# Designing a minibinder against a Bacteroidota pyrophosphokinase

Our target is 2-amino-4-hydroxy-6-hydroxymethyldihydropteridine pyrophosphokinase from Bacteroidota: MKGIYLLLGTNLGERKENLKIASMKIEEQVGQILNYSSIYETAAWGKTDQPNFYNAVLEIEADISPEDLIKKCLLIEKEMGRKRIEKWAERLIDIDILYMDDWIVKTNDLRIPHPRIQDRAFTLIPMNELNKTFKHPIFLKTQHELLKSCSDNLKVKKIDKKKPEGDLRA

We start from this 69-residue minibinder: QRRANGRLEFRAGQSLEDVIDEAEEMLRSGEIDLDDLREFQQFLLLPLKNSGKADAVERRFREIIEAAQ

Structure prediction before any mutation:
């Protein structure tokens, strides 16, 4: 199956390194990475002393069920561990499933497409870098059309191109 | 006895109408219950809010729910 898109997010520790490690684990445990977006920076919510988020989108090819995909994503998040922030233990990496081609999946633990894509510039901008013509299976709109209609005002800044230093494959 | 977690999975090339019709078949067969169907309705309507399709989807789900009660 082509057309699997994963959103990586991190705002703790060595953020670029976290994205790189997560990408390596995804290629080992999930499937072949066909493409990487640039790294994008957005504001962290709630805590004034937390770093901004780094986000990137991966395009994956894998022969995998939705259930196994979420299990592997959660396992990778767990393997990468947590960092203690005040009284909370915060994840070093978040891995969200955005799309599995044109699948529509709803379970207690899984929603595909991700239910908030249309509302999040930090998702739509890297998706547009990778595949602006990809259609959302519920909206039946392209990523370009979704970005044009997105009302999210959160500033999203490209900080790294796919190559060289931001290469998530190596 | 149904022990699944309300799993609704649909493939490439289906229209929303076909997806909803398939969800109705799963309700009739007992693969899902009414709570699963209502959660699926909410899941589909979230991206469709303010679109021309939202009213048709709501109406179709209302028909399915009323027929099952």
């Amino acid at each position: 199956m082509k057309g699997i898109y994963l959103l990586l997010g991190t705002n703790l520790g060595e953020r670029k390194e976290n994205l790189k490690i997560a990408s390596m684990k995804i290629e080992e445990q999930v499937g072949q990475i066909l493409n990487y977006s640039s790294i994008y920076e957005t504001a962290a919510w709630g805590k004034t002393d937390q770093p901004n988020f780094y986000n990137a989108v991966l395009e994956i090819e894998a022969d995998i069920s939705p259930e196994d995909l979420i299990k592997k994503c959660l396992l990778i998040e767990k393997e990468m561990g947590r960092k203690r922030i005040e009284k909370w233990a915060e994840r070093l990496i978040d891995i969200d499933i955005l799309y599995m081609d044109d699948w529509i999946v709803k379970t207690n633990d899984l929603r595909i497409p991700h239910p908030r894509i249309q509302d999040r510039a930090f998702t739509l901008i890297p998706m547009n870098e990778l595949n602006k013509t990809f259609k959302h299976p519920i909206f039946l709109k392209t990523q370009h059309e979704l970005l044009k209609s997105c009302s999210d005002n959160l500033k999203v800044k490209k900080i790294d191109k796919k190559k060289p230093e931001g290469d998530l494959r190596a | 006895q149904r022990r699944a977690n309300g799993r609704l999975e649909f493939r490439a090339g289906q229209s929303l109408e076909d997806v909803i019709d398939e969800a109705e078949e799963m309700l009739r067969s007992g693969e899902i219950d009414l709570d699963d169907l209502r959660e699926f309705q909410q899941f589909l309507l979230l991206p469709l809010k303010n679109s021309g399709k939202a009213d048709a989807v709501e109406r179709r789900f209302r028909e399915i729910i009323e027929a099952a009660q």

The site on the target includes a strand, Trp103 to Thr107, preceded by the acidic Asp101 and Asp102. Nearby are the target's Glu67, its stretch from Arg111 to Asp119, and its largely hydrophobic loop from His136 to Leu140.

All structures and binding changes here are computed, with nothing measured at the bench. We compare each variant with the working design, the best so far. At first that is the starting binder, which the model cannot place with confidence.

## The binder's strand and flanking loops

We begin with asparagine in place of Arg7, tryptophan in place of Leu8 and tyrosine in place of Ala12. Provided these are present, the binder's hold is predicted to loosen. Neither design has a reliable placement, so contacts cannot tell us why.

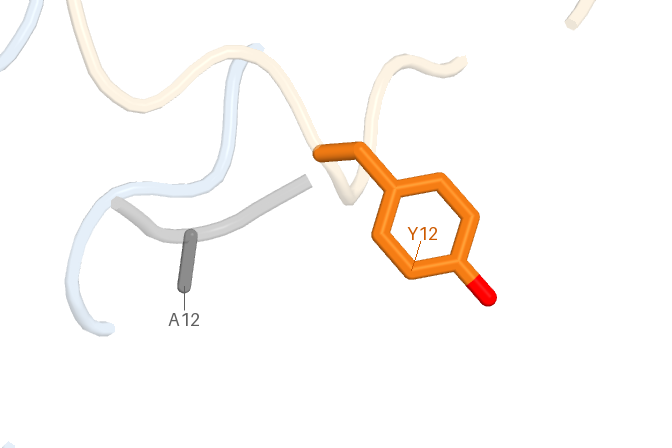
Tyrosine in place of Ala12, with the old binder overlaid on the new pose, old side chain gray and new orange; target residues, blue elsewhere, are too distant to draw. The close-ups each come from a single predicted structure, whose polar contacts are dashed; the text counts only contacts that most of the models share.

Next comes serine in place of Phe10. Per the model, this probably leaves recognition about where it was. The strand gives up an aromatic ring, but with both poses uncertain we learn little about its role.

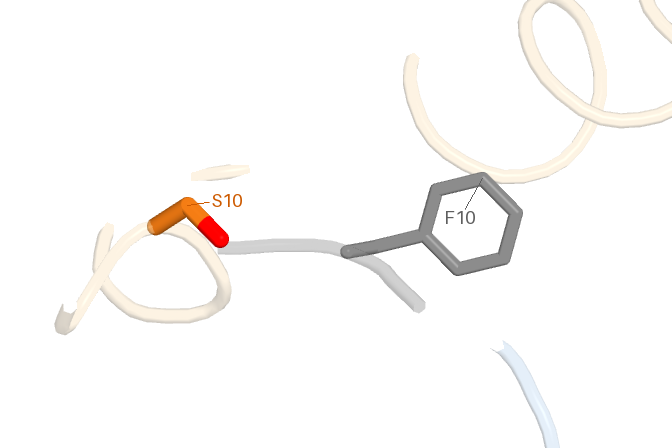
Serine in place of Phe10, with the old binder overlaid on the new pose and no target residue near enough to draw.

Now take alanine in place of Gly6, isoleucine in place of Glu9 and lysine in place of Arg28. Computed scoring places this variant above the working design, so all three carry forward.

We also get a confident pose, with the binder's strand hydrogen-bonded alongside the target's. Binder Ile9 rests against target Trp103 and Val105, while binder Ala6 only grazes the target and Lys28 makes no lasting contact. A branched hydrophobic side chain plausibly suits both the strand and that patch better than glutamate, though this substitution is never tested alone.

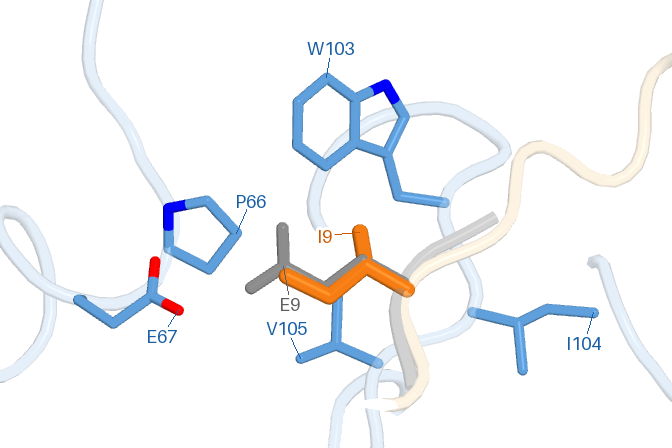
Isoleucine in place of Glu9, with target Pro66, Glu67 and Trp103 through Val105.

On this new background we try aspartate in place of Ala6, histidine in place of Gly13 and tryptophan in place of Pro47. With these present, the hold is expected to loosen greatly, and the pose becomes uncertain. Binder Gly13 had made a backbone hydrogen bond to target Asp102, and binder Pro47 had nestled against target Ile138 and Phe139. Tryptophan may be too large there, although either loop change could also contribute.

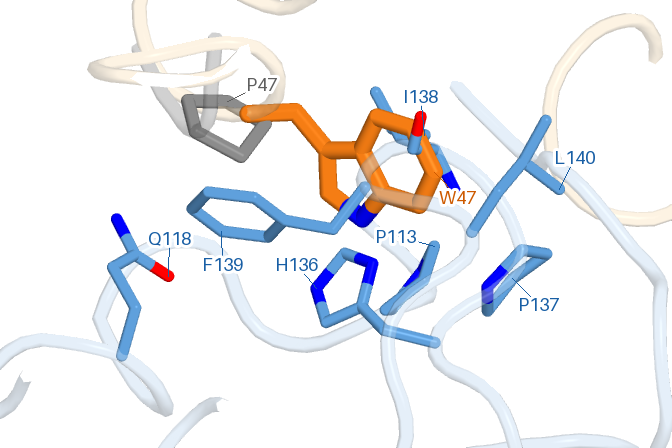
Tryptophan in place of Pro47, overlaid on the earlier pose near target His136 through Leu140.

Consider threonine in place of Asn5, isoleucine in place of Arg7 and tyrosine in place of Ala12. Per the model, these probably impair recognition severely, leaving no dependable pose. In the working design, binder Asn5 hydrogen-bonds to the backbone of target Asn108, and binder Arg7 forms a salt bridge with target Glu67. Binder Ala12 tucks against target Asp102, Ile104 and Pro137. We may be removing polar links while crowding a small space.

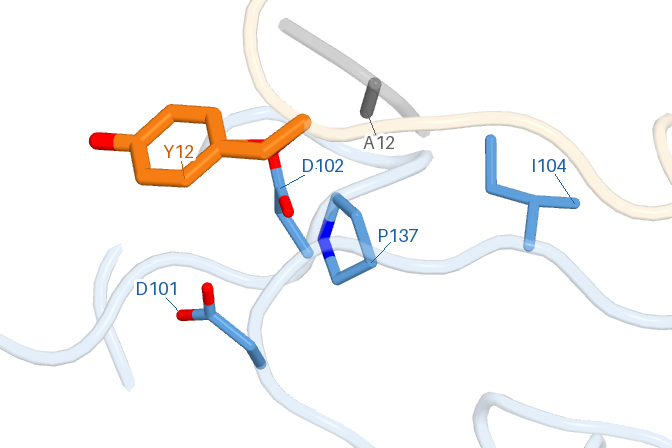
Tyrosine in place of Ala12, with target Asp101, Asp102, Ile104 and Pro137.

What about glutamate in place of Phe10, alone? The prediction places it far below the working design. Binder Phe10 shares a backbone hydrogen bond with target Ile104, which glutamate could in principle keep, yet the model loses the pose. That contact does not explain the result. Perhaps the ring supports the binder's own fold, or glutamate is less willing to form a strand.

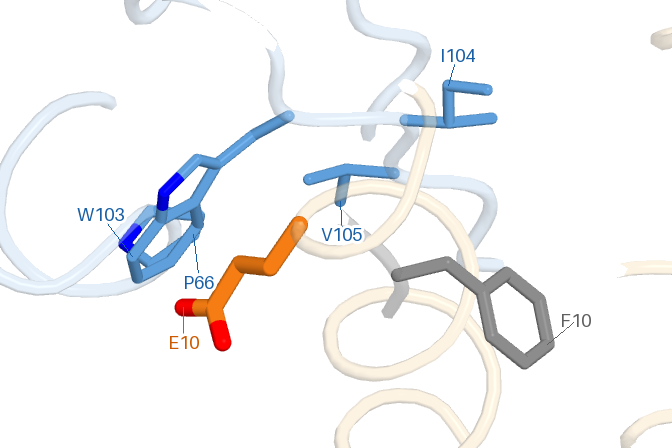
Glutamate in place of Phe10, overlaid on the earlier pose with target Pro66 and Trp103 through Val105.

The next variant has proline in place of Arg7, lysine in place of Arg11 and leucine in place of Glu39. Provided these are present, the modelled hold loosens, and the placement is no longer trustworthy. All three original residues form salt bridges: binder Arg7 with target Glu67, binder Arg11 with target Asp101 and Asp102, and binder Glu39 with target Lys106. Two of those charges disappear. Lysine keeps the third, but may not lie against target Trp103 as arginine does.

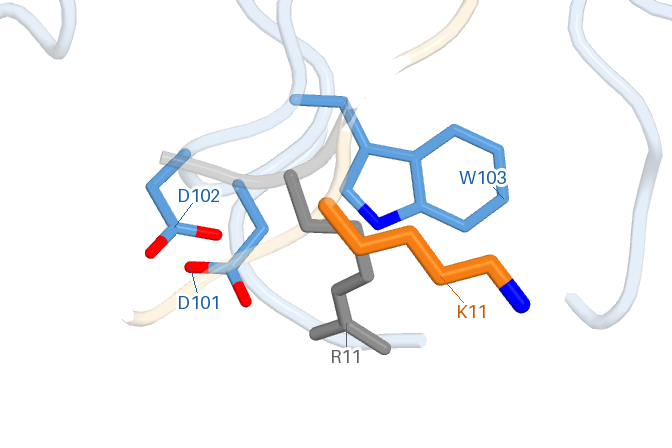
Lysine in place of Arg11, with target Asp101, Asp102 and Trp103.

## The binder's second helix and neighbouring strand

Here we have proline in place of Arg2, glycine in place of Phe40 and tyrosine in place of Phe43. Per the model, recognition probably suffers badly, and no convincing pose remains. Binder Arg2 had no regular partner, but binder Phe40 had covered target Ile104 and Lys106, and binder Phe43 had met target Lys106, Arg111 and Ile138. Glycine removes a ring and tends to weaken helices, while tyrosine may bring a hydroxyl into a poorly suited space.

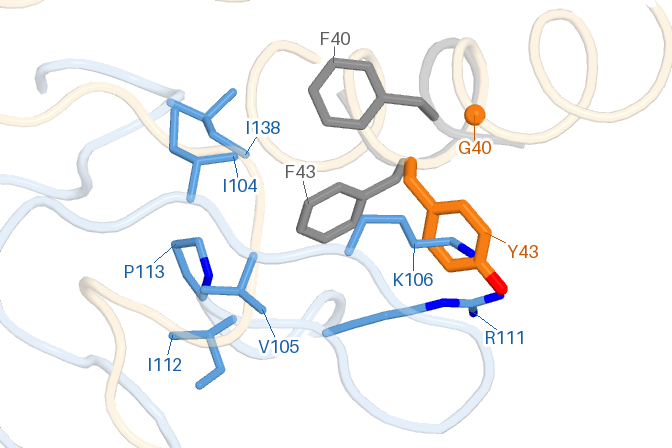
Tyrosine in place of Phe43 and glycine in place of Phe40, overlaid on the earlier pose near target Ile104, Lys106, Arg111 and Ile138.

Back around the strand, we try isoleucine in place of Asn5, glutamine in place of Leu8 and leucine in place of Arg11. Computed scoring puts this far below the working design, without a reliable pose. Isoleucine has no side-chain hydrogen bond to offer target Asn108, and leucine cannot bridge to the target's aspartates. Binder Leu8 had paired with target Lys106 through the backbone, so glutamine's part is less clear.

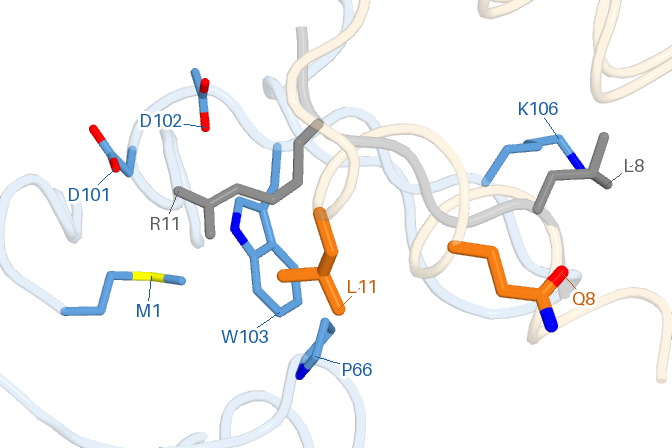
Leucine in place of Arg11 and glutamine in place of Leu8, overlaid on the earlier pose near target Asp101, Asp102, Trp103 and Lys106.

Now comes arginine in place of Gly13, isoleucine in place of Phe43 and leucine in place of Lys53. With these present, the predicted hold loosens sharply and the placement becomes doubtful. Binder Lys53 had only brushed target Leu140. Losing the broad ring of binder Phe43 seems a likelier cause, though we cannot separate it from the loop change beside target Asp102.

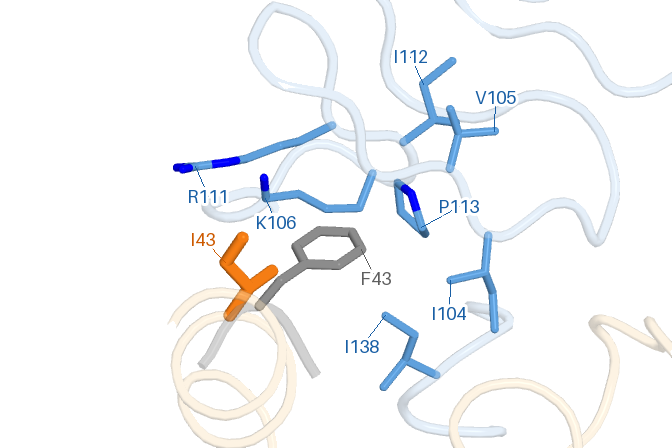
Isoleucine in place of Phe43, overlaid on the earlier pose near target Lys106, Arg111 and Ile138.

Take asparagine in place of Ala4, histidine in place of Leu44 and methionine in place of Pro47. The model suggests that these greatly impair recognition, and it offers no firm pose. Binder Ala4 had scarcely reached target Asn108, whereas binder Leu44 and Pro47 had both leaned on target Ile138. A more polar histidine and a longer methionine may fit that hydrophobic surface poorly.

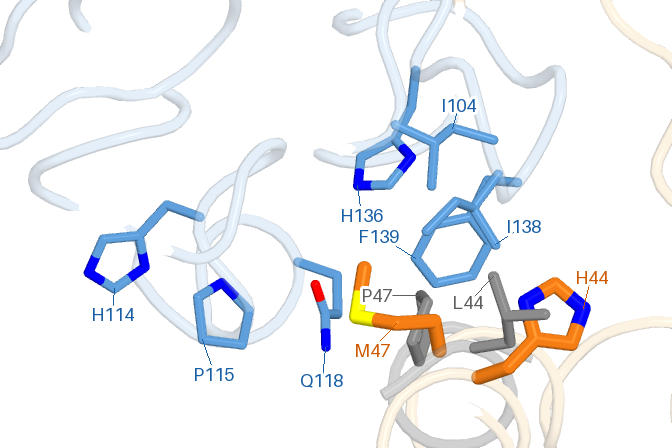
Methionine in place of Pro47 and histidine in place of Leu44, overlaid on the earlier pose near target His136, Ile138 and Phe139.

Next we have phenylalanine in place of Arg11, phenylalanine in place of Glu39 and tryptophan in place of Leu44. The prediction ranks this far below the working design, again with uncertain placement. Aromatic rings cannot replace the salt bridges to target Asp101, Asp102 and Lys106, and tryptophan may crowd target Ile138.

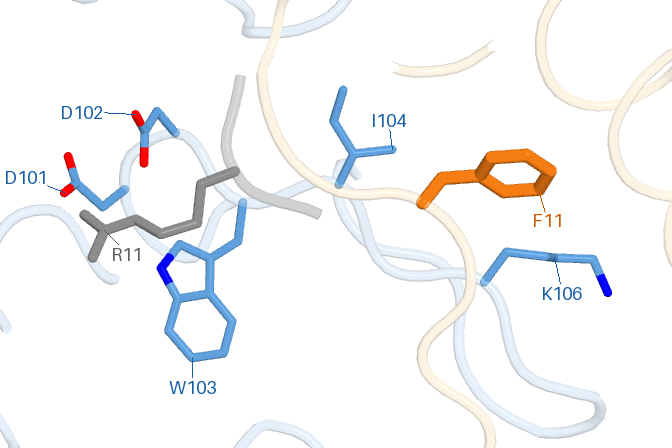
Phenylalanine in place of Arg11, overlaid on the earlier pose near target Asp101, Asp102 and Trp103.

Then comes isoleucine in place of Leu46. Provided it is present, the hold is predicted to tighten greatly, and this becomes the working design. Here a single substitution earns the credit. Both side chains rest on target Pro115, so the contacts do not explain the size of the gain. Moving the branch closer to the backbone may give a snugger fit against the proline ring.

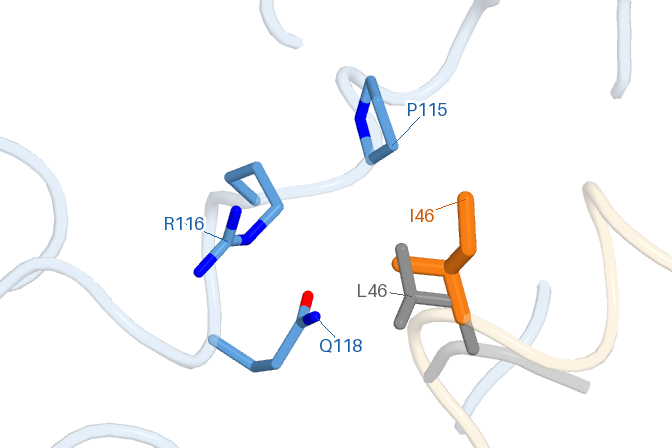
Isoleucine in place of Leu46, with target Pro115, Arg116 and Gln118.

## Around target Lys106 and Glu67

We now try proline in place of Ala4, phenylalanine in place of Leu8 and lysine in place of Asp18. Per the model, recognition probably stays about the same, so the working design stands.

Binder Phe8 keeps the backbone bond to target Lys106 and adds packing against it. Binder Pro4 skims target Asn108, and binder Lys18 has no stable partner. Elsewhere, binder Arg7 gains contact with target Thr107 and binder Lys49 bridges to target Asp119, while binder Ala12 leaves target Pro137. New contacts need not add up to a predicted gain.

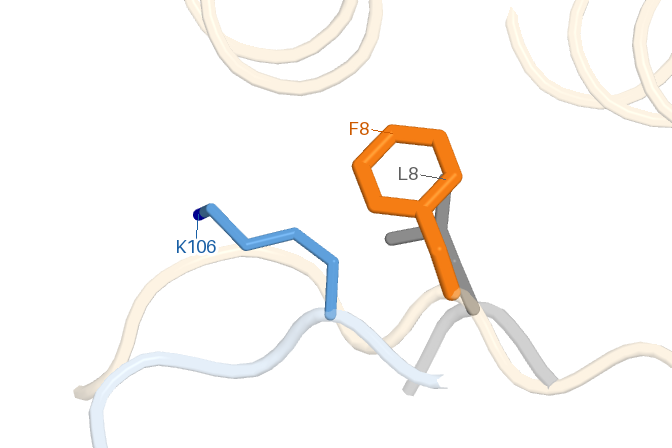
Phenylalanine in place of Leu8, beside target Lys106.

A related variant combines phenylalanine in place of Leu8 and lysine in place of Asp18 with arginine in place of Glu58. Computed scoring places it above the working design, and all three carry forward.

The same new contacts appear with target Lys106, Thr107 and Asp119. Binder Phe43 also reaches target Val105, while binder Pro47 loses target Phe139. Neither Lys18 nor Arg58 of the binder touches the target consistently. The difference from the previous variant lies in adding Arg58, keeping Ala4, or both; an indirect effect on the binder's charge or shape is possible.

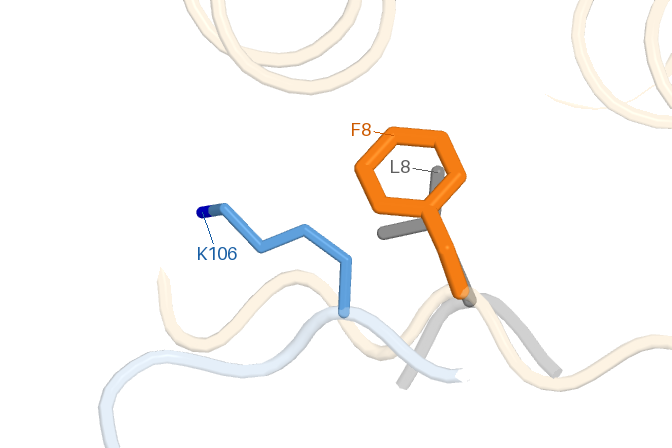
Phenylalanine in place of Leu8 in this variant, with target Lys106.

Consider glutamate in place of Arg7, serine in place of Asp21 and glutamate in place of Gln41. With these present, the hold is expected to loosen drastically, and confidence in the pose goes. Of the three original residues, only Arg7 steadily engages the target, at its Glu67 and Thr107. Reversing that charge plausibly turns a salt bridge into repulsion, although the other substitutions may matter too.

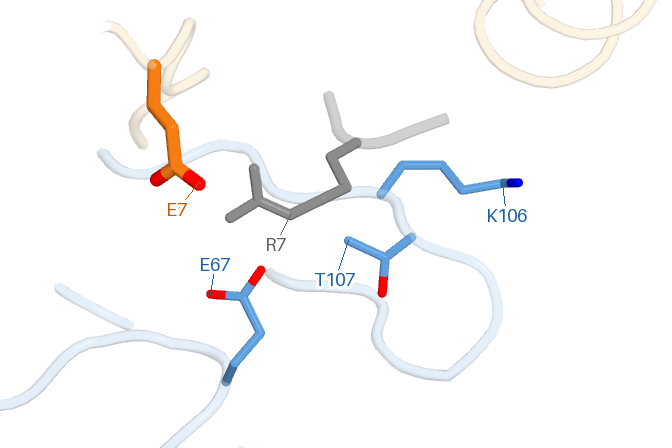
Glutamate in place of Arg7, overlaid on the earlier pose with target Glu67, Lys106 and Thr107.

## The loop facing target Asp102

Here is threonine in place of Ala6, arginine in place of Gly13 and methionine in place of Lys53. Per the model, these probably impair recognition. Yet binder Arg13 keeps the backbone bond and adds salt bridges to target Asp101 and Asp102. Binder Met53 settles against target Phe139, which lysine only brushed, and binder Thr6 stays peripheral. These contacts do not explain the decline; there may be a cost to losing glycine's backbone freedom.

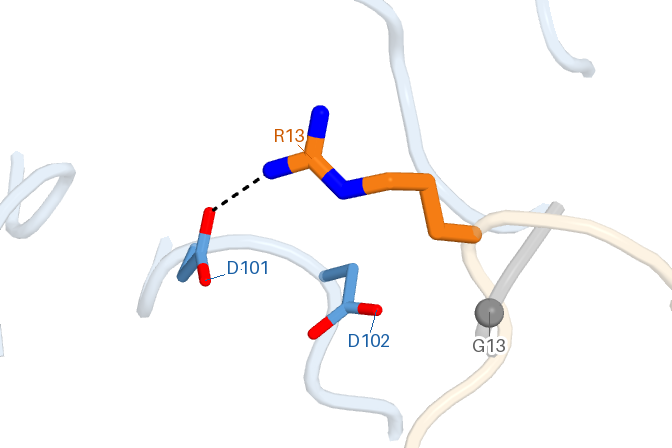
Arginine in place of Gly13, with target Asp101 and Asp102.

Now take serine in place of Gly13, leucine in place of Lys53 and alanine in place of Arg59. The prediction puts this far below the working design, with no secure pose. Binder Lys53 had only glanced off target Phe139 and Leu140, and binder Arg59 had no lasting contact. The loop beside target Asp102 may be strained, or the binder's third helix disturbed.

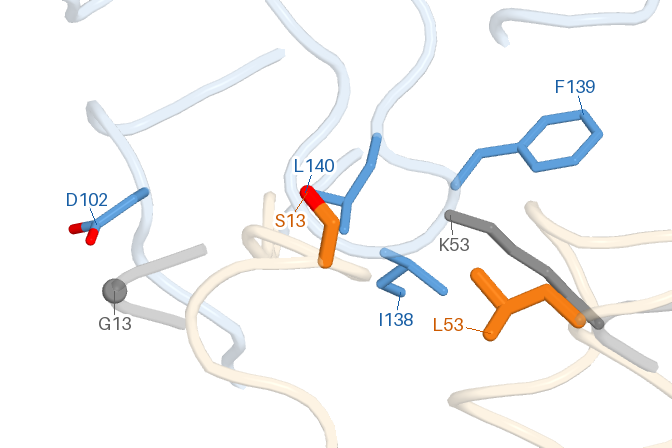
Serine in place of Gly13 and leucine in place of Lys53, overlaid on the earlier pose with target Asp102 and Ile138 through Leu140.

We also try serine in place of Gly13 with glutamate in place of both Asp35 and Gln41. Provided these are present, the modelled hold loosens greatly and the pose is again uncertain. Only the glycine had a steady contact, with target Asp102. Every variant replacing it fares worse, suggesting that this loop prefers glycine, though it is never changed alone.

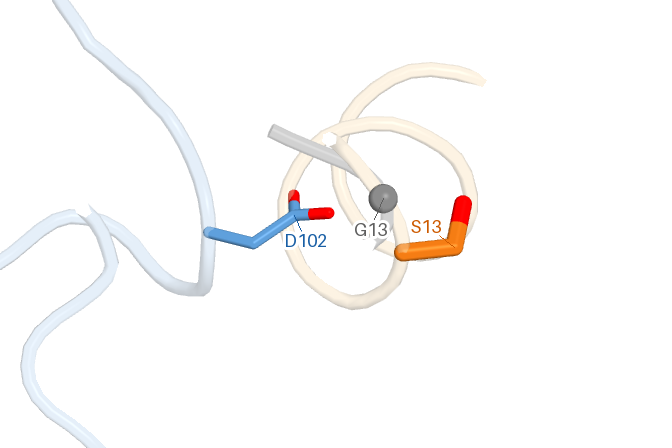
Serine in place of Gly13, overlaid on the earlier pose beside target Asp102.

## The whole interface

The best design has alanine in place of Gly6, phenylalanine in place of Leu8, isoleucine in place of Glu9 and Leu46, lysine in place of Asp18 and Arg28, and arginine in place of Glu58. Its predicted binding is far better than the start's, and its interface is modelled with confidence.

Here is its sequence: QRRANARFIFRAGQSLEKVIDEAEEMLKSGEIDLDDLREFQQFLLIPLKNSGKADAVRRRFREIIEAAQ

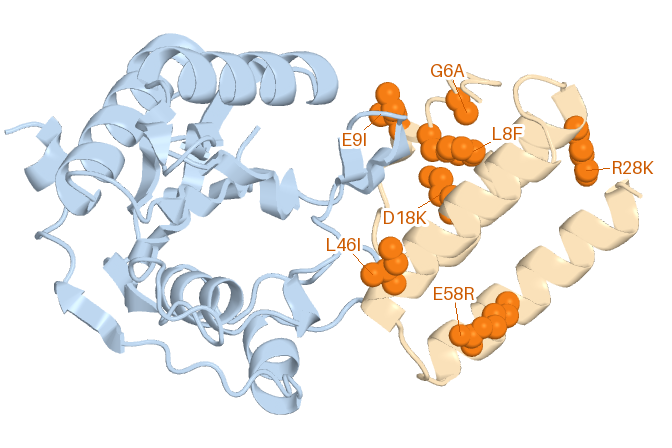
The final complex, target pale blue and binder pale orange, with side chains that differ from the start as orange spheres.

So what does this target want? The predictions favor a paired strand, with binder positions 8, 10 and 12 bonding through the backbone to target Lys106, Ile104 and Asp102. Along it they favor hydrophobic residues at 8 and 10, and isoleucine at 9 against target Trp103 and Val105, with small Ala12 and Gly13 in the binder's following loop.

They also favor a hydrophobic face on the binder's second helix: phenylalanines at 40 and 43 over the target's strand, leucine at 44 and proline at 47 against target Ile138, and isoleucine at 46 against target Pro115, the clearest single gain. Around this core they favor complementary charges: binder Arg7 with target Glu67, binder Arg11 with target Asp101 and Asp102, binder Glu39 with target Lys106, and binder Lys49 with target Asp119.

The predictions argue directly against glutamate at binder position 10. From combined substitutions, and so less certainly, they also argue against removing the binder's charges at 7, 11 and 39, enlarging 12 or 13, and putting bulkier or more polar side chains against target Ile138.